Mutating a minibinder against a Novosphingobium DUF4019 protein

The target is a DUF4019 domain-containing protein from Novosphingobium.

Target sequence: MLAGCGVKESIEDASAQVDQFHAALDAGDWQAVWKRADPELRKATRREQFGRLLKAVHRKLGNVQSSRQVGWNANATTGGSFVTLTMQTTFEKGVGTEQFVYRKGDGGKLMLVGYDIQSQDMMLN

Starting binder sequence: MEKVKYRLAYRDEDKNLIVILDVEEDENGDPLWYSIIVIREKDGSFDANGFISLESAKSYAKEKGIPFEKIELD

All structures and effects on binding described here are computed, not measured.

What does I18Q+F46I+D47L+A48F do to the starting binder? It ranks far worse. Originally, binder F46 and A48, on the fourth strand, make backbone hydrogen bonds with target A76 and A74 and rest against target V7. Binder D47 hydrogen-bonds to target N73, while I18, on the binder's second strand, has no lasting contact. The mutant cannot be placed reliably on the target. A phenyl ring at 48 may crowd the paired strands, though the other mutations could share the blame.

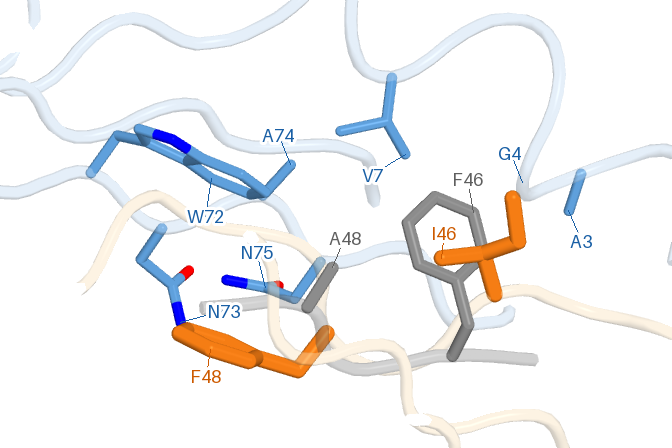
A48F and F46I overlaid on the earlier pose, with old side chains gray, new ones orange, and target residues, including V7, W72 and A74, blue. Here and below, any dashes link polar atoms that lie close in one sampled model; the text follows the consensus of the predictions, so the two can differ.

How does S35N+G44L+A48L compare with the start? The calculation strongly disfavors it. Binder S35, on the third strand, and A48 both lie against target W72 beforehand, whereas binder G44 makes no stable contact. No dependable complex emerges afterward, perhaps because larger side chains fit poorly beside the tryptophan ring.

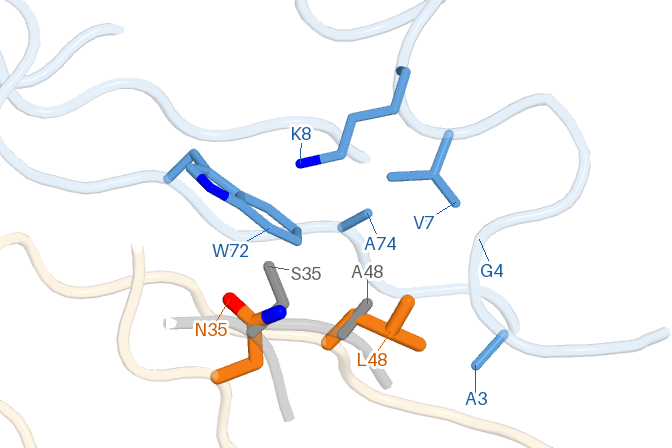
A48L and S35N near target V7, W72 and A74.

What about E24G+I39V+D47Y+A48I? This design comes out far behind the start. Glycine removes the charge with which binder E24, on the second strand, forms a salt bridge to target K8. Binder I39 only grazes target M1 to begin with, while the other two mutations enlarge residues on the pairing strand. The new arrangement is too uncertain to show which change matters.

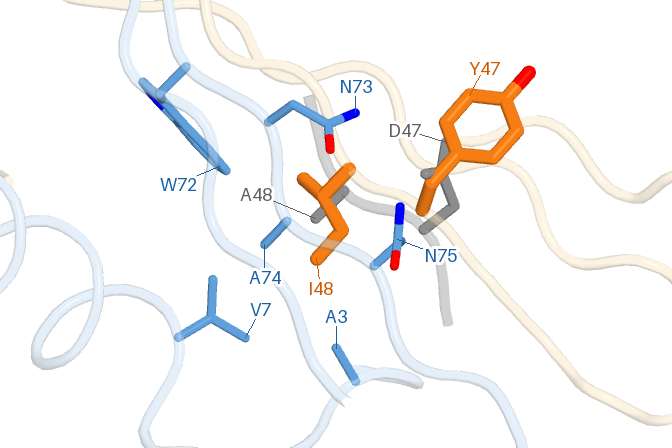
A48I and D47Y with target V7, W72, N73 and N75.

How does E24A+I39T+A48I fare? It is predicted to impair binding severely, so the start remains the best design so far. Again the binder finds no convincing position. Keeping binder D47 is evidently not enough when the partner of target K8 is removed, position 39 turns polar and a branched side chain occupies 48.

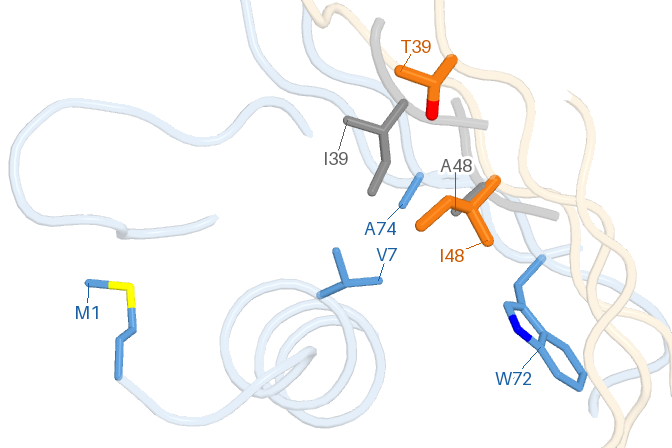
A48I and I39T with target M1, V7, W72 and A74.

What happens with L32R alone? It ranks better and is carried forward. Binder L32, on the third strand, has no steady hold on the target, whereas arginine hydrogen-bonds to the backbone of target Q69. Binder I39 also gains contact with target A3. The new positive charge sits near target R68, but the added contacts appear to outweigh any repulsion.

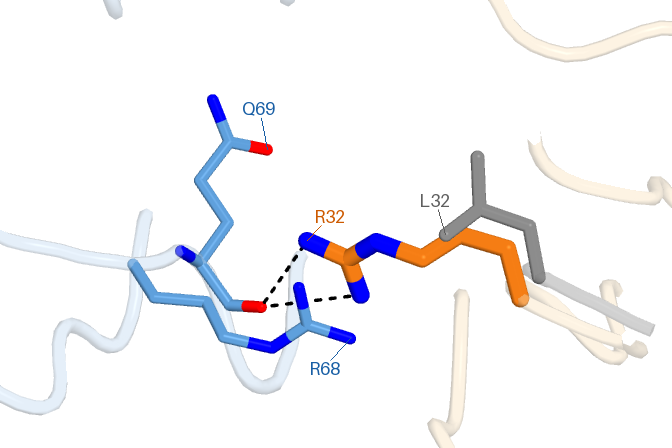
L32R beside target R68 and Q69.

With R32 in place, what does E24Y+S45D+A48N+G50M do? It falls far behind in the prediction. Beforehand, binder E24 pairs with target K8, binder S45 touches target T77, and binder A48 and G50 make backbone hydrogen bonds with target A74 and W72. The mutant's contacts cannot be assigned with confidence. Tyrosine cannot keep the salt bridge, and extra bulk at 48 and 50 may push the strands apart.

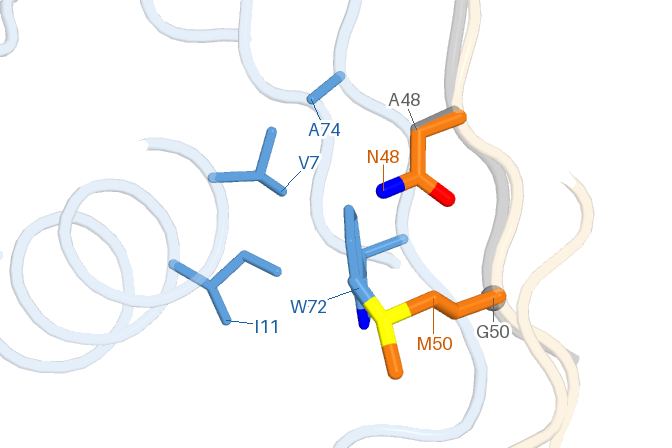
A48N and G50M among target V7, I11, W72 and A74.

Where does M1S+S35A+F46Y+I52P land? It ranks far worse than the best design so far. Alanine at binder position 35 loses serine's contact with target W72, and tyrosine at 46 keeps most of phenylalanine's contacts but misses target A3. Proline in the binder's loop at 52 still touches target V70, while M1S gives up a faint contact with target E12. The whole binder shifts: its I36 now meets target W72, but its R32 loses the bond to Q69 and its W33 leaves V70 and G71. That shift may explain the result, but it cannot be traced to one mutation.

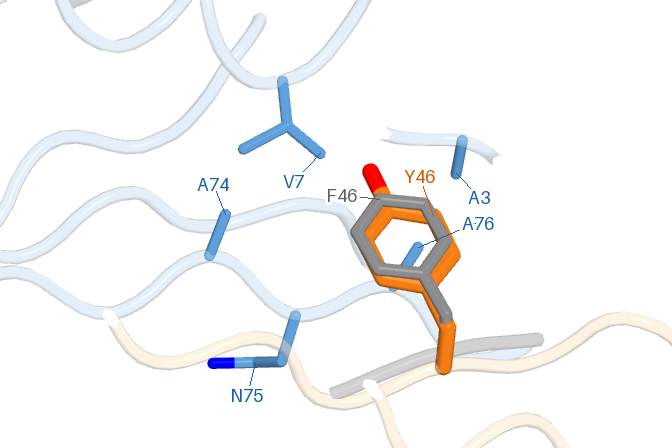
F46Y with target A3, V7, A74, N75 and A76.

What is the effect of K3R+I37M+I52E+L73K? The calculation favors it, and all four mutations are kept. Glutamate at binder position 52 preserves isoleucine's contact with target V70 and adds a salt bridge to target R68. On the binder's third strand, the longer, flexible M37 reaches target G4, where I37 had no consistent contact. Binder positions 3 and 73 stay out of the interface, so I52E and I37M are the likelier contributors, although neither is tested alone.

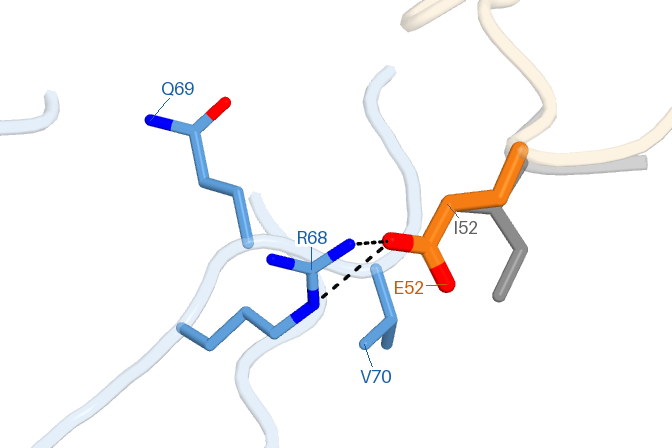
I52E next to target R68, Q69 and V70.

How does this new design respond to R32K+D47H+A48S? Predicted binding is greatly impaired. Lysine keeps the charge at binder position 32 but loses the bond to target Q69. Histidine at 47 still touches target N75 but lacks aspartate's hydrogen bond to N73, and binder F46 loses contact with target A74. Serine at 48 retains alanine's contacts, so the lost hydrogen bonds are a plausible cause, though A48S is not cleared.

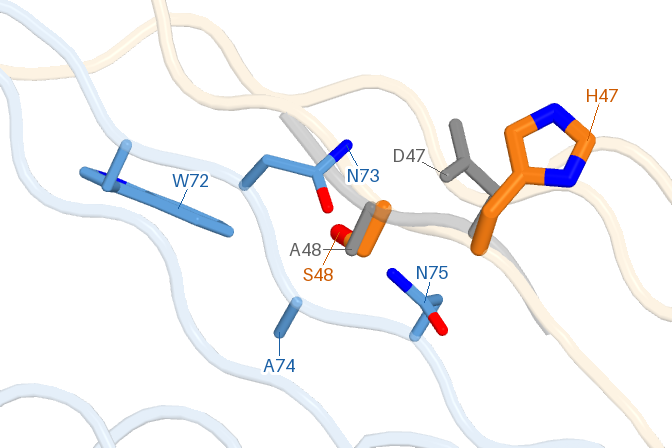
A48S and D47H opposite target W72, N73, A74 and N75.

What follows from R32T+F46V+A48W+G50V? The design is heavily disfavored by the calculation, and its placement is unreliable. Threonine is probably too short to reach target Q69, and valine offers less surface than binder F46 spreads over target V7 and A74 through A76. Meanwhile, both small binder residues beside target W72 become bulkier.

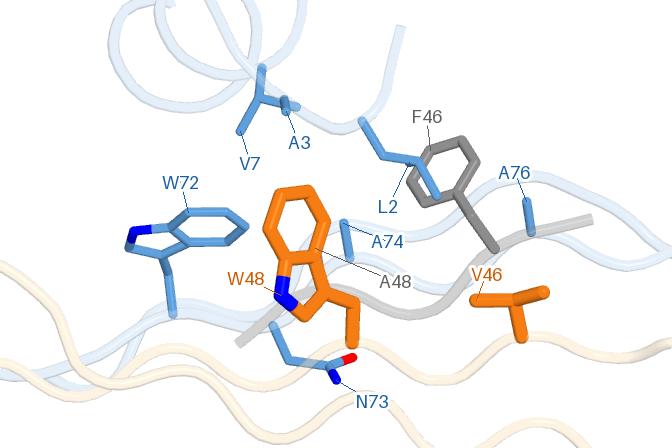
A48W and F46V with target A3, V7, W72 and A76.

And W33R+D47L+A48Y+G50L? It comes out far behind the best design so far. Binder W33, on the third strand, normally covers target Q69 through W72, a broad contact that flexible, charged arginine may struggle to replace. Leucine at 47 has no side-chain group to hydrogen-bond with target N73, and positions 48 and 50 grow again. These are chemical inferences, since the modelled complex is not trustworthy.

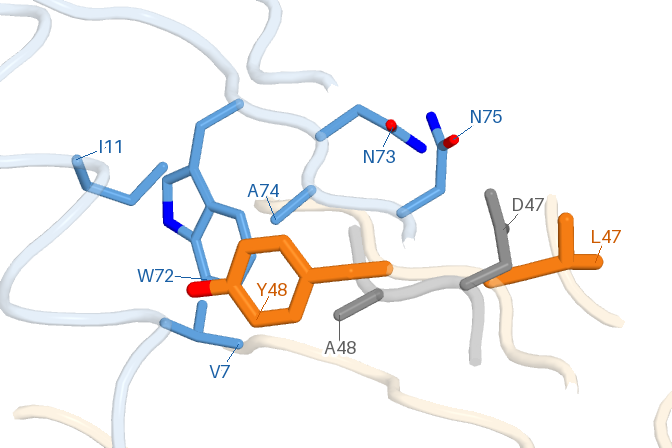
A48Y and D47L overlaid on the earlier pose, near target V7, W72, N73 and N75.

Does K64N change anything? The ranking is essentially unchanged, and the mutation is not kept. This position lies in the binder's first helix, where neither lysine nor asparagine engages the target.

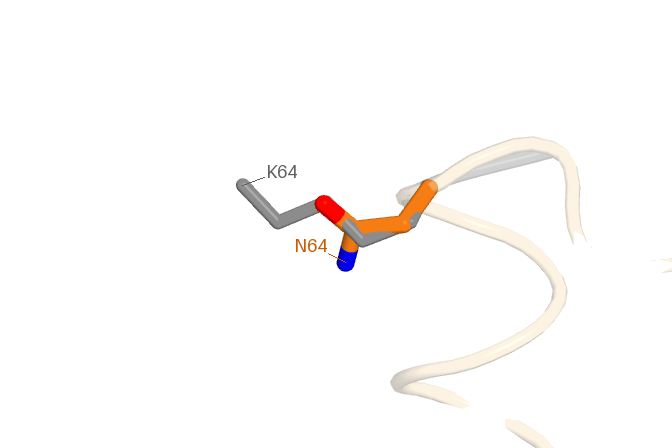
K64N, with no target residue close enough to draw.

What does N16G do? It comes out about level in the prediction and is also left behind. Neither residue at this position on the binder's second strand holds a target contact, which fits the neutral result.

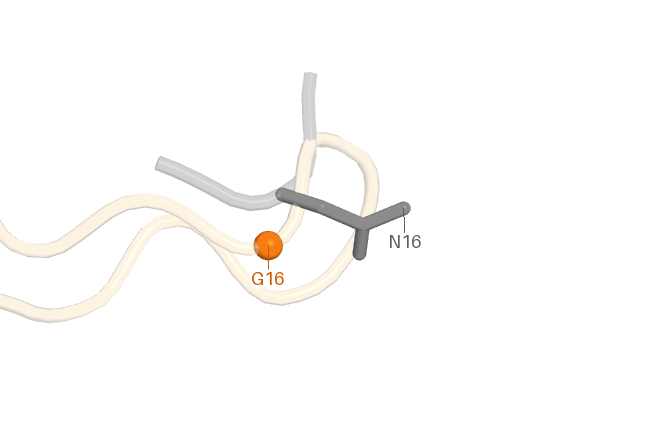
N16G, with no target residue within drawing range.

How does E2R+E24M+A48S+G50E rank? Far worse, and with no well-defined complex. In the best design so far, binder E24 pairs with target K8 and binder E2 brushes the same lysine, so replacing both acids may turn attraction into repulsion. The other two mutations put a hydroxyl and a charge where the binder's backbone pairs with target A74 and W72, which could also be costly.

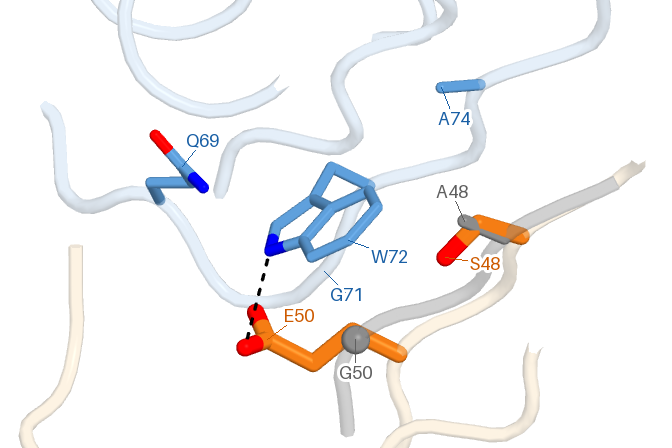
A48S and G50E with target Q69, G71, W72 and A74.

What happens with R32I alone? It is predicted to impair binding, so arginine stays. Isoleucine escapes the like charge of target R68 but loses the hydrogen bond to target Q69. Leucine and lysine also miss that bond, suggesting that arginine's reach and guanidinium group matter more than charge or bulk alone.

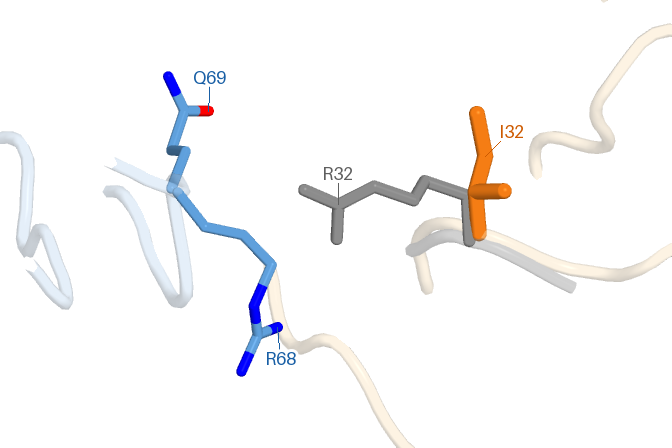
R32I beside target R68 and Q69.

How does M1S+L21F+D74V fare? It comes out ahead in the prediction and is kept. Binder M1 loses its marginal contact with target E12, and neither position 21, on the binder's second strand, nor 74, at its tail, has a persistent target contact before or after. The contacts do not explain this gain.

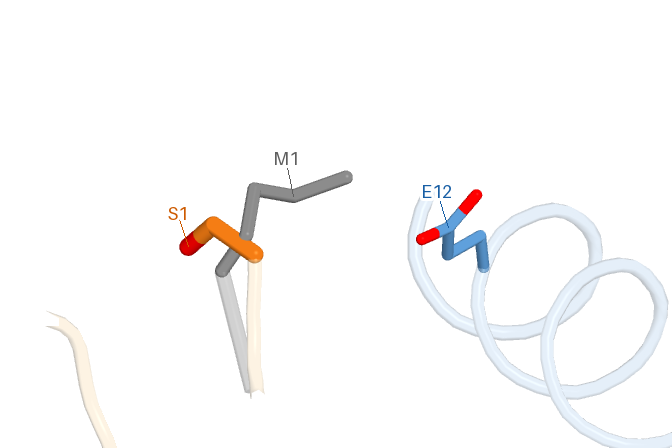
M1S with target E12.

The best design overall carries M1S+K3R+L21F+L32R+I37M+I52E+L73K+D74V. It ranks far better than the start, and its interface is predicted with confidence.

Final binder sequence: SERVKYRLAYRDEDKNLIVIFDVEEDENGDPRWYSIMVIREKDGSFDANGFESLESAKSYAKEKGIPFEKIEKV

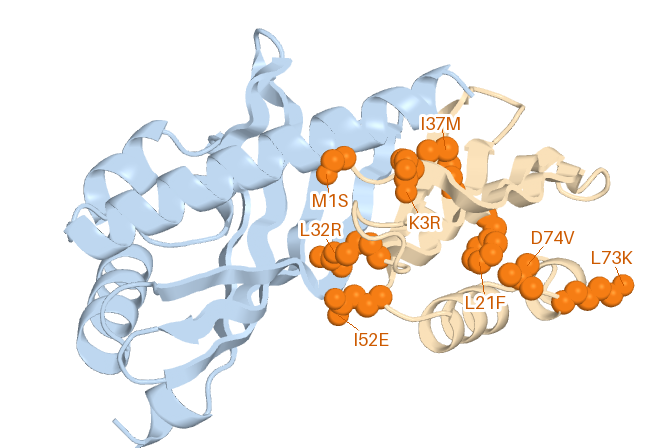
The final complex, with the target pale blue, the binder pale orange and side chains that differ from the start as orange spheres.

The predictions favor a binder that pairs its fourth strand with the target's strand, through backbone bonds from binder F46, A48 and G50 to target A76, A74 and W72. Around that pairing, the best design keeps broad aromatic side chains at binder positions 33 and 46, a small serine at 35 against target W72, and polar D47 and N49 bonded to target N73. At the edges, the calculation favors arginine at 32 for the backbone of target Q69. With less direct evidence, it also favors glutamates at 2 and 24 for target K8, glutamate at 52 for target R68, and methionine at 37 against target G4 and V7.

The predictions argue against giving up those hydrogen bonds and salt bridges, and against enlarging binder A48 or G50. Every design that replaces A48 ranks far worse, but each carries other mutations, and G50 never changes without A48. Keeping both small is therefore the cautious reading of these results.